# Minibinder variants against a WGR domain-containing protein

A methionine on a target helix marks this site, with tyrosines from the binder gathered against it. The target is a WGR domain-containing protein, possibly a single domain of it, and the binder is a 70-residue minibinder that meets it with two helices. All structures here are computed, and every effect on binding is read from those models rather than measured.

Target sequence: MSIYPIKSRTITLDHRGGTKSYHLVLIEAANGNCVVINRWGKTGAFGEMKVETFDSPIKAQKAWDKKEREKTGKGYAQKGGTRERSVAETSELPKIVDAMTFNKMGASAVKHLDPFFDTSGMREADDPQYDEETGAKLDTARKADLSDAIEAKRIADAEKAARAYDDNDLYGRF

Starting design: SPEKAQFEAEQQIYKEEYMRYVEEALAQGPGGMTEEKAASSTALFEENQEEARQEDARERAEREAERRRQ

In silico complex, binder last:
């Protein structure tokens, strides 16, 4: 199964309050493996990013559509048109998904699209640091800077609670 | 125009974020980004920014034309 072309669909949603934006990117390799990227924050800034992999275009499109409907229901509106692009090889992905997005989407996501691409030197995607609705810092970024067993247990309990919320398969329902 | 100035300010913020990312990636040493890859990434980033400027200019022109049709 060919990997190429790799196609992208991108929209930007601006909130009517004027200061924040939500970007949705769907990337589909010809083999059917997909990546969906949600990126959000202050308009103009890179913001926070969440990367999700899918083994079918149908599942990826469902995830993308659900987030779009969720955000338009919360006062976001599409700025400009839907951007659809394609590239003939993986090294050209930064031309269609933005160079910073490509650099930060993570080695595992790029390998999911193209298992033969040389991802040496690439890092994995960072977890989001801030809640996309409230802007509050997520406890999942808290460091376990104390080595005491008591403190490690408190962190693990907080992560389990936060993770149960994040394990909602519906985009985290935001 | 105030709209153009806002876009340029946003683009500058994004560029500053990009430059910090590359600086950190280069500083990681072995296993991090090479200077060759950083140069390639930066060329693509500059292309991204130029395309965004052109799109913003088209969108501003379209909004201005719509206002004049009133």

Binder helix 1 runs past the target's Thr43–Phe46 loop and Met100, while helix 2 reaches target Arg85, Pro94 and Asn103. Each edit is made on the incumbent, the best design so far, and compared with it.

## Trial 1: Ser41→Leu

Ser41→Leu, in binder helix 2, ranks worse than the starting design. The serine hydrogen-bonds to target Asn103, whereas leucine rests against target Ala99 and Asn103, and binder Tyr14 loses contact with target Ala45. The new nonpolar contact seems a poor trade for the hydrogen bond.

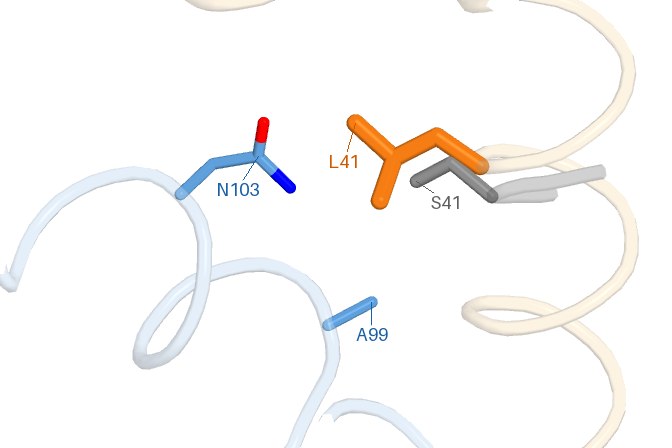
Ser41→Leu beside target Ala99 and Asn103, with the old side chain gray, the new one orange and target residues blue. The close-ups each come from a single predicted structure, whose polar contacts are dashed; a bond that most other predictions lack is treated as absent in the text.

## Trial 2: Tyr18→Gln

Tyr18→Gln, in helix 1, is predicted to impair binding severely. The tyrosine lies against target Met100, and with glutamine the binder cannot be placed reliably. Methionine pairs well with aromatic rings, so the missing ring is a plausible cause.

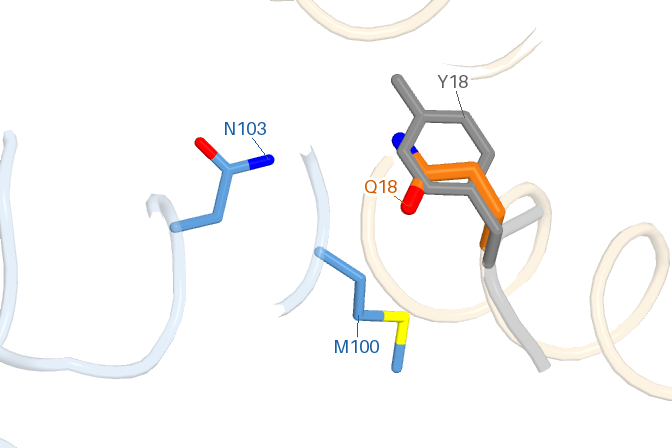
Tyr18→Gln, overlaid on the earlier design's pose, with target Met100 and Asn103.

## Trial 3: Glu17→Ala

With Glu17→Ala, in helix 1, predicted binding is greatly reduced. The glutamate touches target Ala45 and hydrogen-bonds to the backbone of target Phe46. Alanine's methyl group cannot accept such a bond, which may be why the variant has no dependable binding arrangement.

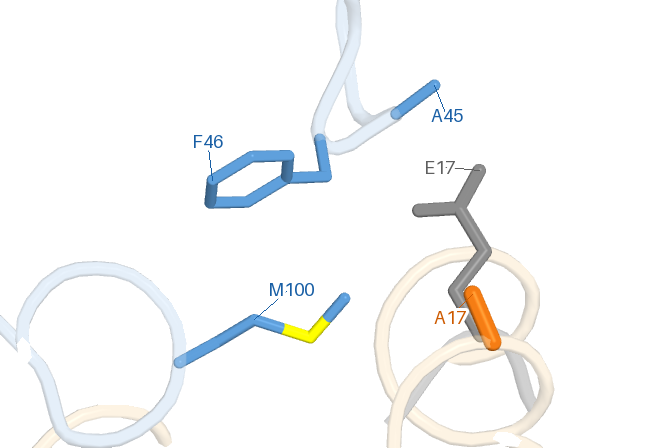
Glu17→Ala, superposed on the earlier pose, with target Ala45, Phe46 and Met100.

## Trial 4: Asn48→Arg

Asn48→Arg, in helix 2, ranks far worse. The asparagine sits against target Asp98 and hydrogen-bonds to the target backbone at Pro94 and Ala99. With arginine, the modelled complex is uncertain. Although its charge complements the aspartate, arginine is probably too long to reproduce those close backbone bonds.

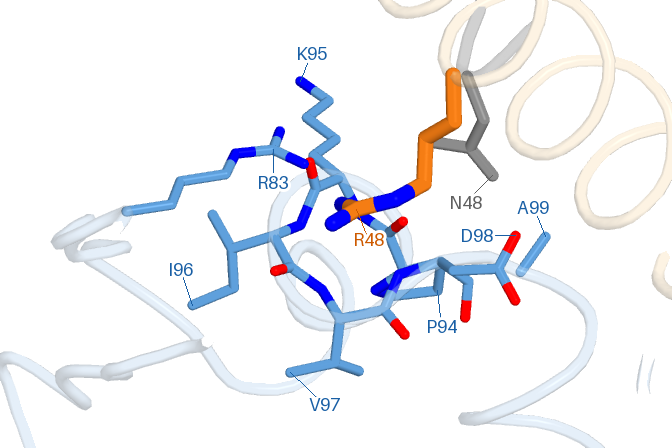
Asn48→Arg, placed on the earlier pose, with target Arg83 and Pro94 through Ala99.

## Trial 5: Glu51→Ala

Glu51→Ala, further along helix 2, is expected to reduce affinity. It removes the carboxylate that forms a salt bridge with target Arg85, and the binder's placement becomes doubtful. That charge pair likely helps secure this part of the helix.

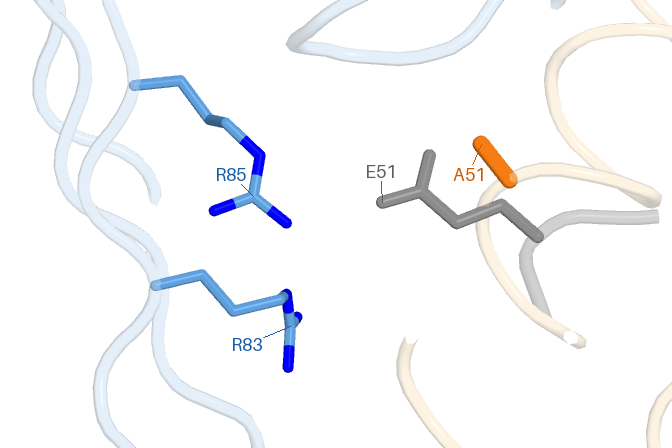
Glu51→Ala with target Arg83 and Arg85.

## Trial 6: Glu51→Trp

A large drop in predicted binding follows Glu51→Trp. Tryptophan can stack against arginine in principle, but no trustworthy complex emerges here. The salt bridge to target Arg85 is no longer possible, and the ring's bulk may add a further penalty.

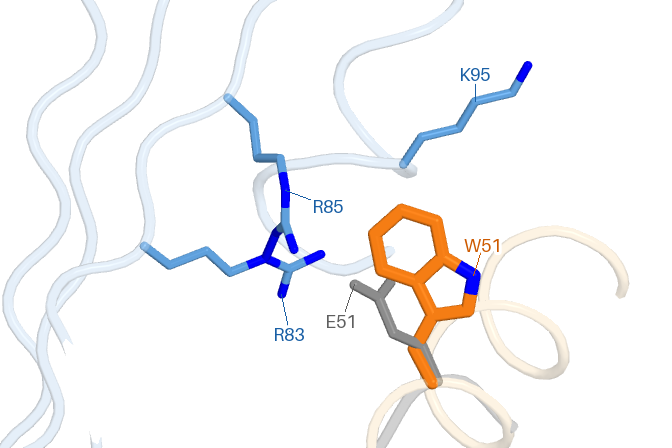
Glu51→Trp, overlaid on the earlier pose, with target Arg83, Arg85 and Lys95.

## Trial 7: Glu51→Leu

Glu51→Leu ranks worse than the incumbent. Where glutamate pairs with target Arg85, leucine finds no lasting partner, and binder Tyr14 also loses its contact with target Ala45. Leucine suits helices well, so the likelier problem is the missing charge.

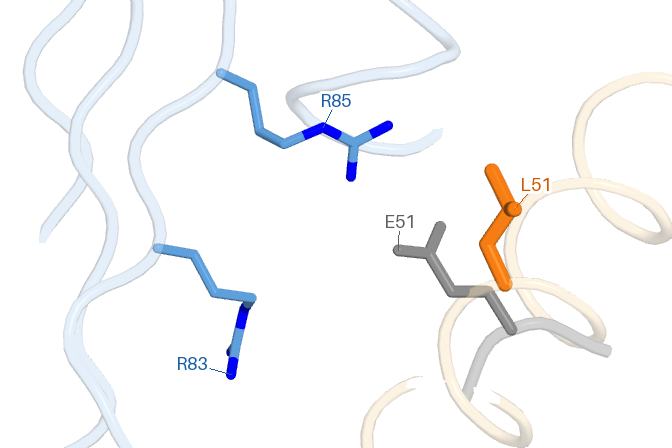
Glu51→Leu with target Arg83 and Arg85.

## Trial 8: Asn48→Leu

Asn48→Leu is expected to reduce affinity sharply. Leucine is close to asparagine in size, but its side chain cannot hydrogen-bond to the backbone of target Pro94 and Ala99, and the prediction leaves the docking unresolved. Together with the arginine result, this suggests that the position needs a side chain both compact and polar.

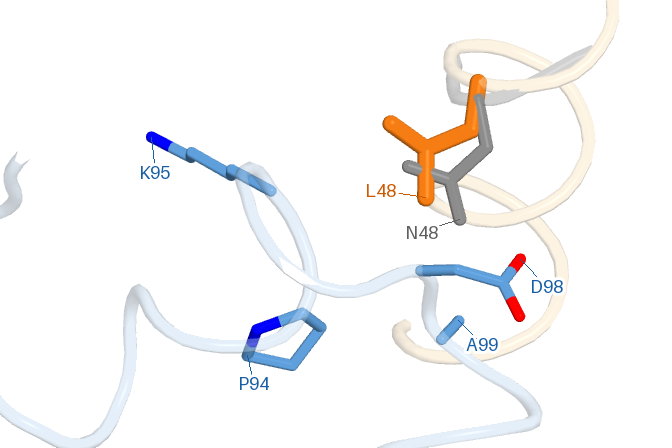
Asn48→Leu, superposed on the earlier pose, with target Pro94, Lys95, Asp98 and Ala99.

## Trial 9: Glu59→His

Predicted binding is essentially unchanged by Glu59→His, late in helix 2. The glutamate only grazes target Lys79, and histidine makes no consistent contact, as fits a position on the rim of the interface. The starting design remains the incumbent.

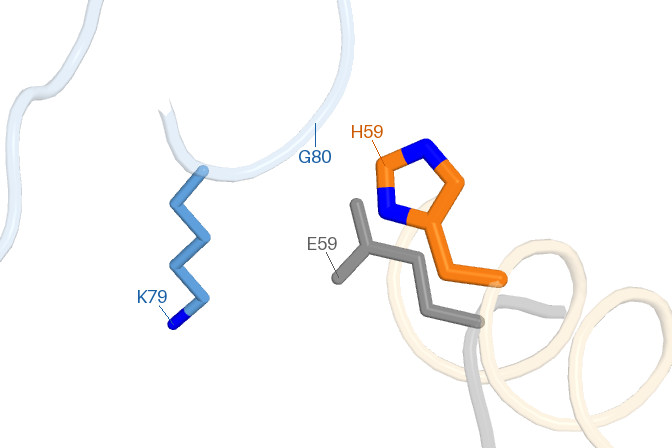
Glu59→His with target Lys79 and Gly80.

## Trial 10: Ala25→Met

Ala25→Met, in helix 1, ranks far better and is carried forward as the new incumbent. Alanine has no regular contact with the target, while the longer methionine just reaches target Arg123. Elsewhere, binder Glu10 gains a salt bridge with target Lys79, and binder Tyr21 and Lys37 lose their hydrogen bonds to the target backbone at Asn103 and Ser120, respectively. The binder may be seated a little differently, but these contacts do not explain so large a gain.

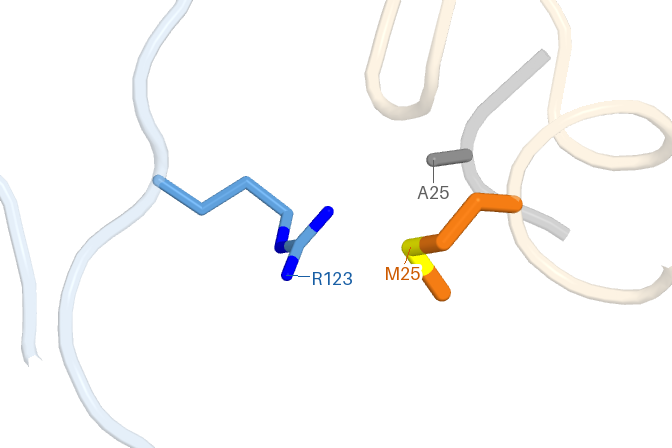
Ala25→Met with target Arg123.

## Trial 11: Ser41→Leu

Ser41→Leu, now made alongside binder Met25, is predicted to impair binding. Leucine again touches target Asn103 without the serine's hydrogen bond. Binder Tyr21 and Lys37 recover their bonds to the target backbone, and Lys37 adds a salt bridge with target Asp118. However, binder Glu10 parts from target Lys79, binder Tyr14 from target Ala45, and binder Asn48 loses its bond to target Pro94. The small hydroxyl side chain appears the better fit in both backgrounds.

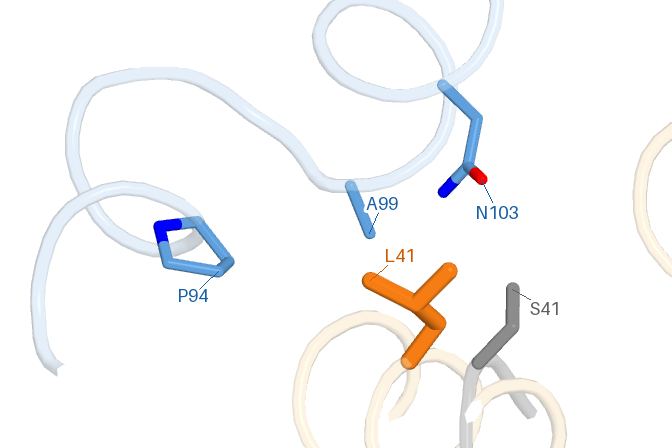
Ser41→Leu with target Pro94, Ala99 and Asn103.

## Trial 12: Leu44→Pro

Leu44→Pro ranks far below the incumbent. The leucine lies against target Pro94 and Lys95, and the proline variant has no well-defined position on the target. Proline lacks a backbone amide hydrogen, so it may distort helix 2 as well as remove packing. This trial cannot separate those effects.

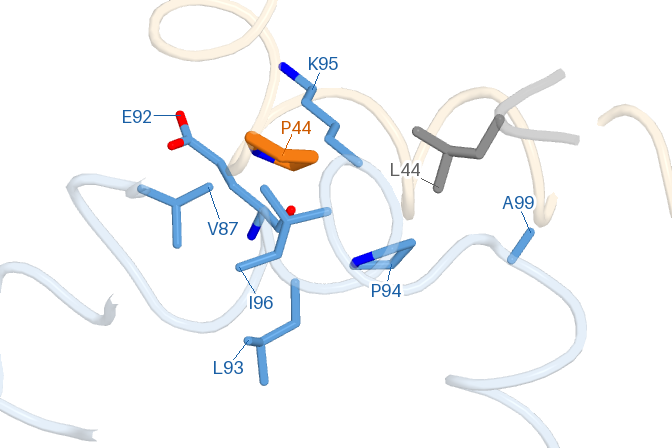
Leu44→Pro, placed on the earlier pose, with target residues including Pro94, Lys95 and Ala99.

## Trial 13: Glu51→Ile

Predicted binding is reduced with Glu51→Ile. In this incumbent the glutamate forms salt bridges with target Arg83 and Arg85, whereas isoleucine merely brushes Arg85. Binder Tyr14 also loses contact with target Met100. Every uncharged replacement tried here ranks lower, which points to a preference for negative charge.

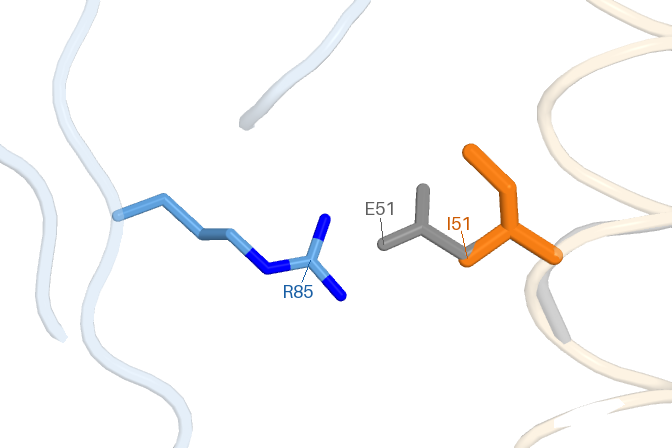
Glu51→Ile with target Arg85, the old binder superposed on the new pose.

## Trial 14: Tyr14→His

Tyr14→His, in helix 1, is predicted to impair binding greatly. The tyrosine nestles among target Ala45, Phe46, Asp98 and Met100 and hydrogen-bonds to Asp98. Histidine only skims target Gly44, Phe46 and Asp98. Binder Tyr21 regains its bond to the backbone of target Asn103, but binder Glu51 loses its salt bridge to target Arg85. The smaller ring probably can neither fill the space nor bond to the aspartate.

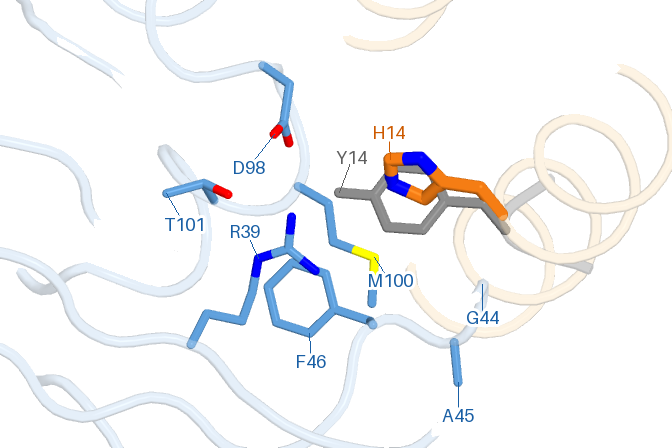
Tyr14→His with target residues including Gly44, Ala45, Phe46, Asp98 and Met100.

## Trial 15: Glu17→Asp

Glu17→Asp is expected to enhance affinity, and it joins Ala25→Met in the incumbent. Aspartate keeps the contacts with target Ala45 and Phe46, including the hydrogen bond to the Phe46 backbone, but no longer touches target Met100. Binder Tyr14 gains a backbone-to-backbone hydrogen bond with target Gly44 and loses contact with target Ala45. Binder Leu44 also leaves target Lys95, and binder Glu51 loses its bridge to target Arg83. The shorter acid may draw helix 1 toward the target loop while keeping the bond that alanine cannot make.

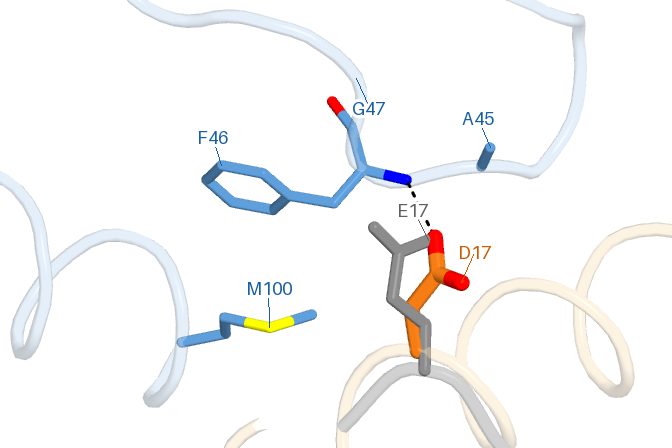
Glu17→Asp with target Ala45, Phe46, Gly47 and Met100.

## Trial 16: Glu59→Asp

Glu59→Asp ranks about level with the incumbent and is not kept. The glutamate has only glancing contact with target Gly80 and Gly81, and aspartate has none that persists. As with histidine, the position seems to contribute little.

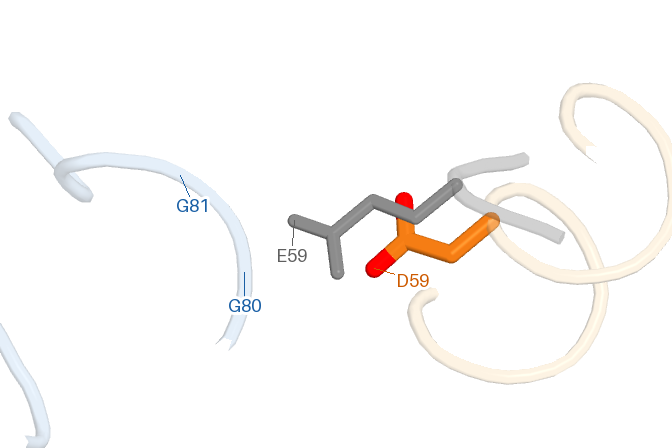
Glu59→Asp with target Gly80 and Gly81.

## Trial 17: Tyr21→Glu

Predicted binding falls steeply with Tyr21→Glu, in helix 1. The tyrosine spreads over target Met100, Asn103 and Lys104, while the glutamate variant yields no reliable complex. Any attraction to the lysine apparently fails to replace the ring's broad packing surface.

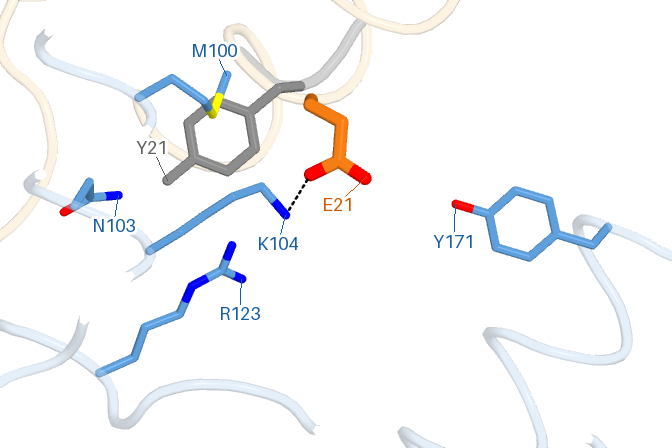
Tyr21→Glu, overlaid on the earlier pose, with target residues including Met100, Asn103 and Lys104.

## The best-ranked design

The overall best carries Glu17→Asp/Ala25→Met. It ranks far better than the start, and its interface is predicted with confidence.

Final sequence: SPEKAQFEAEQQIYKEDYMRYVEEMLAQGPGGMTEEKAASSTALFEENQEEARQEDARERAEREAERRRQ

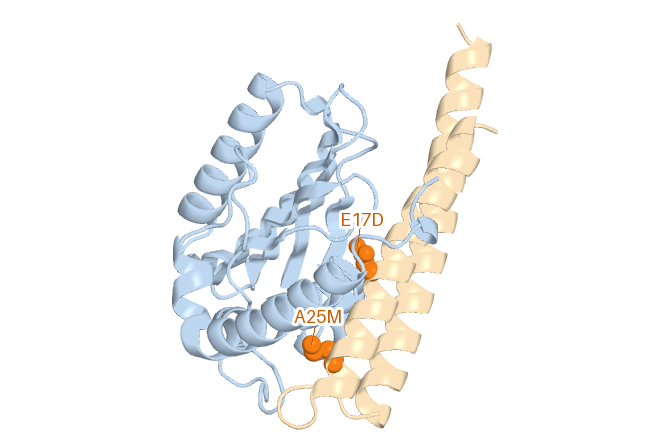
The whole final complex, with the target pale blue, the binder pale orange and the Glu17→Asp/Ala25→Met side chains as orange spheres.

## What this target wants from a binder

On binder helix 1, the predictions favor large aromatic side chains: Tyr14 against target Phe46 and Asp98, and Tyr18 and Tyr21 around target Met100. Binder position 17 suits an acid that can bond to the backbone of target Phe46, with aspartate ahead of glutamate. Methionine is strongly preferred to alanine at binder position 25, for reasons that remain unclear. In the final model, binder Glu10 and Ile13 also meet the loop around target Gly44, and binder Gln28 and Gly31 hydrogen-bond to target Arg123, though no trial tests these positions.

On binder helix 2, the predictions favor compact polar residues, with Ser41 facing target Asn103 and Asn48 facing the target backbone. They also favor binder Leu44 against target Pro94 and binder Glu51 opposite target Arg85. Binder position 59 tolerates both replacements tried.

The models argue against replacing the interface tyrosines with smaller polar residues, exchanging hydrogen bonds or the salt bridge for hydrophobic side chains, crowding position 48 with arginine, and putting proline at position 44.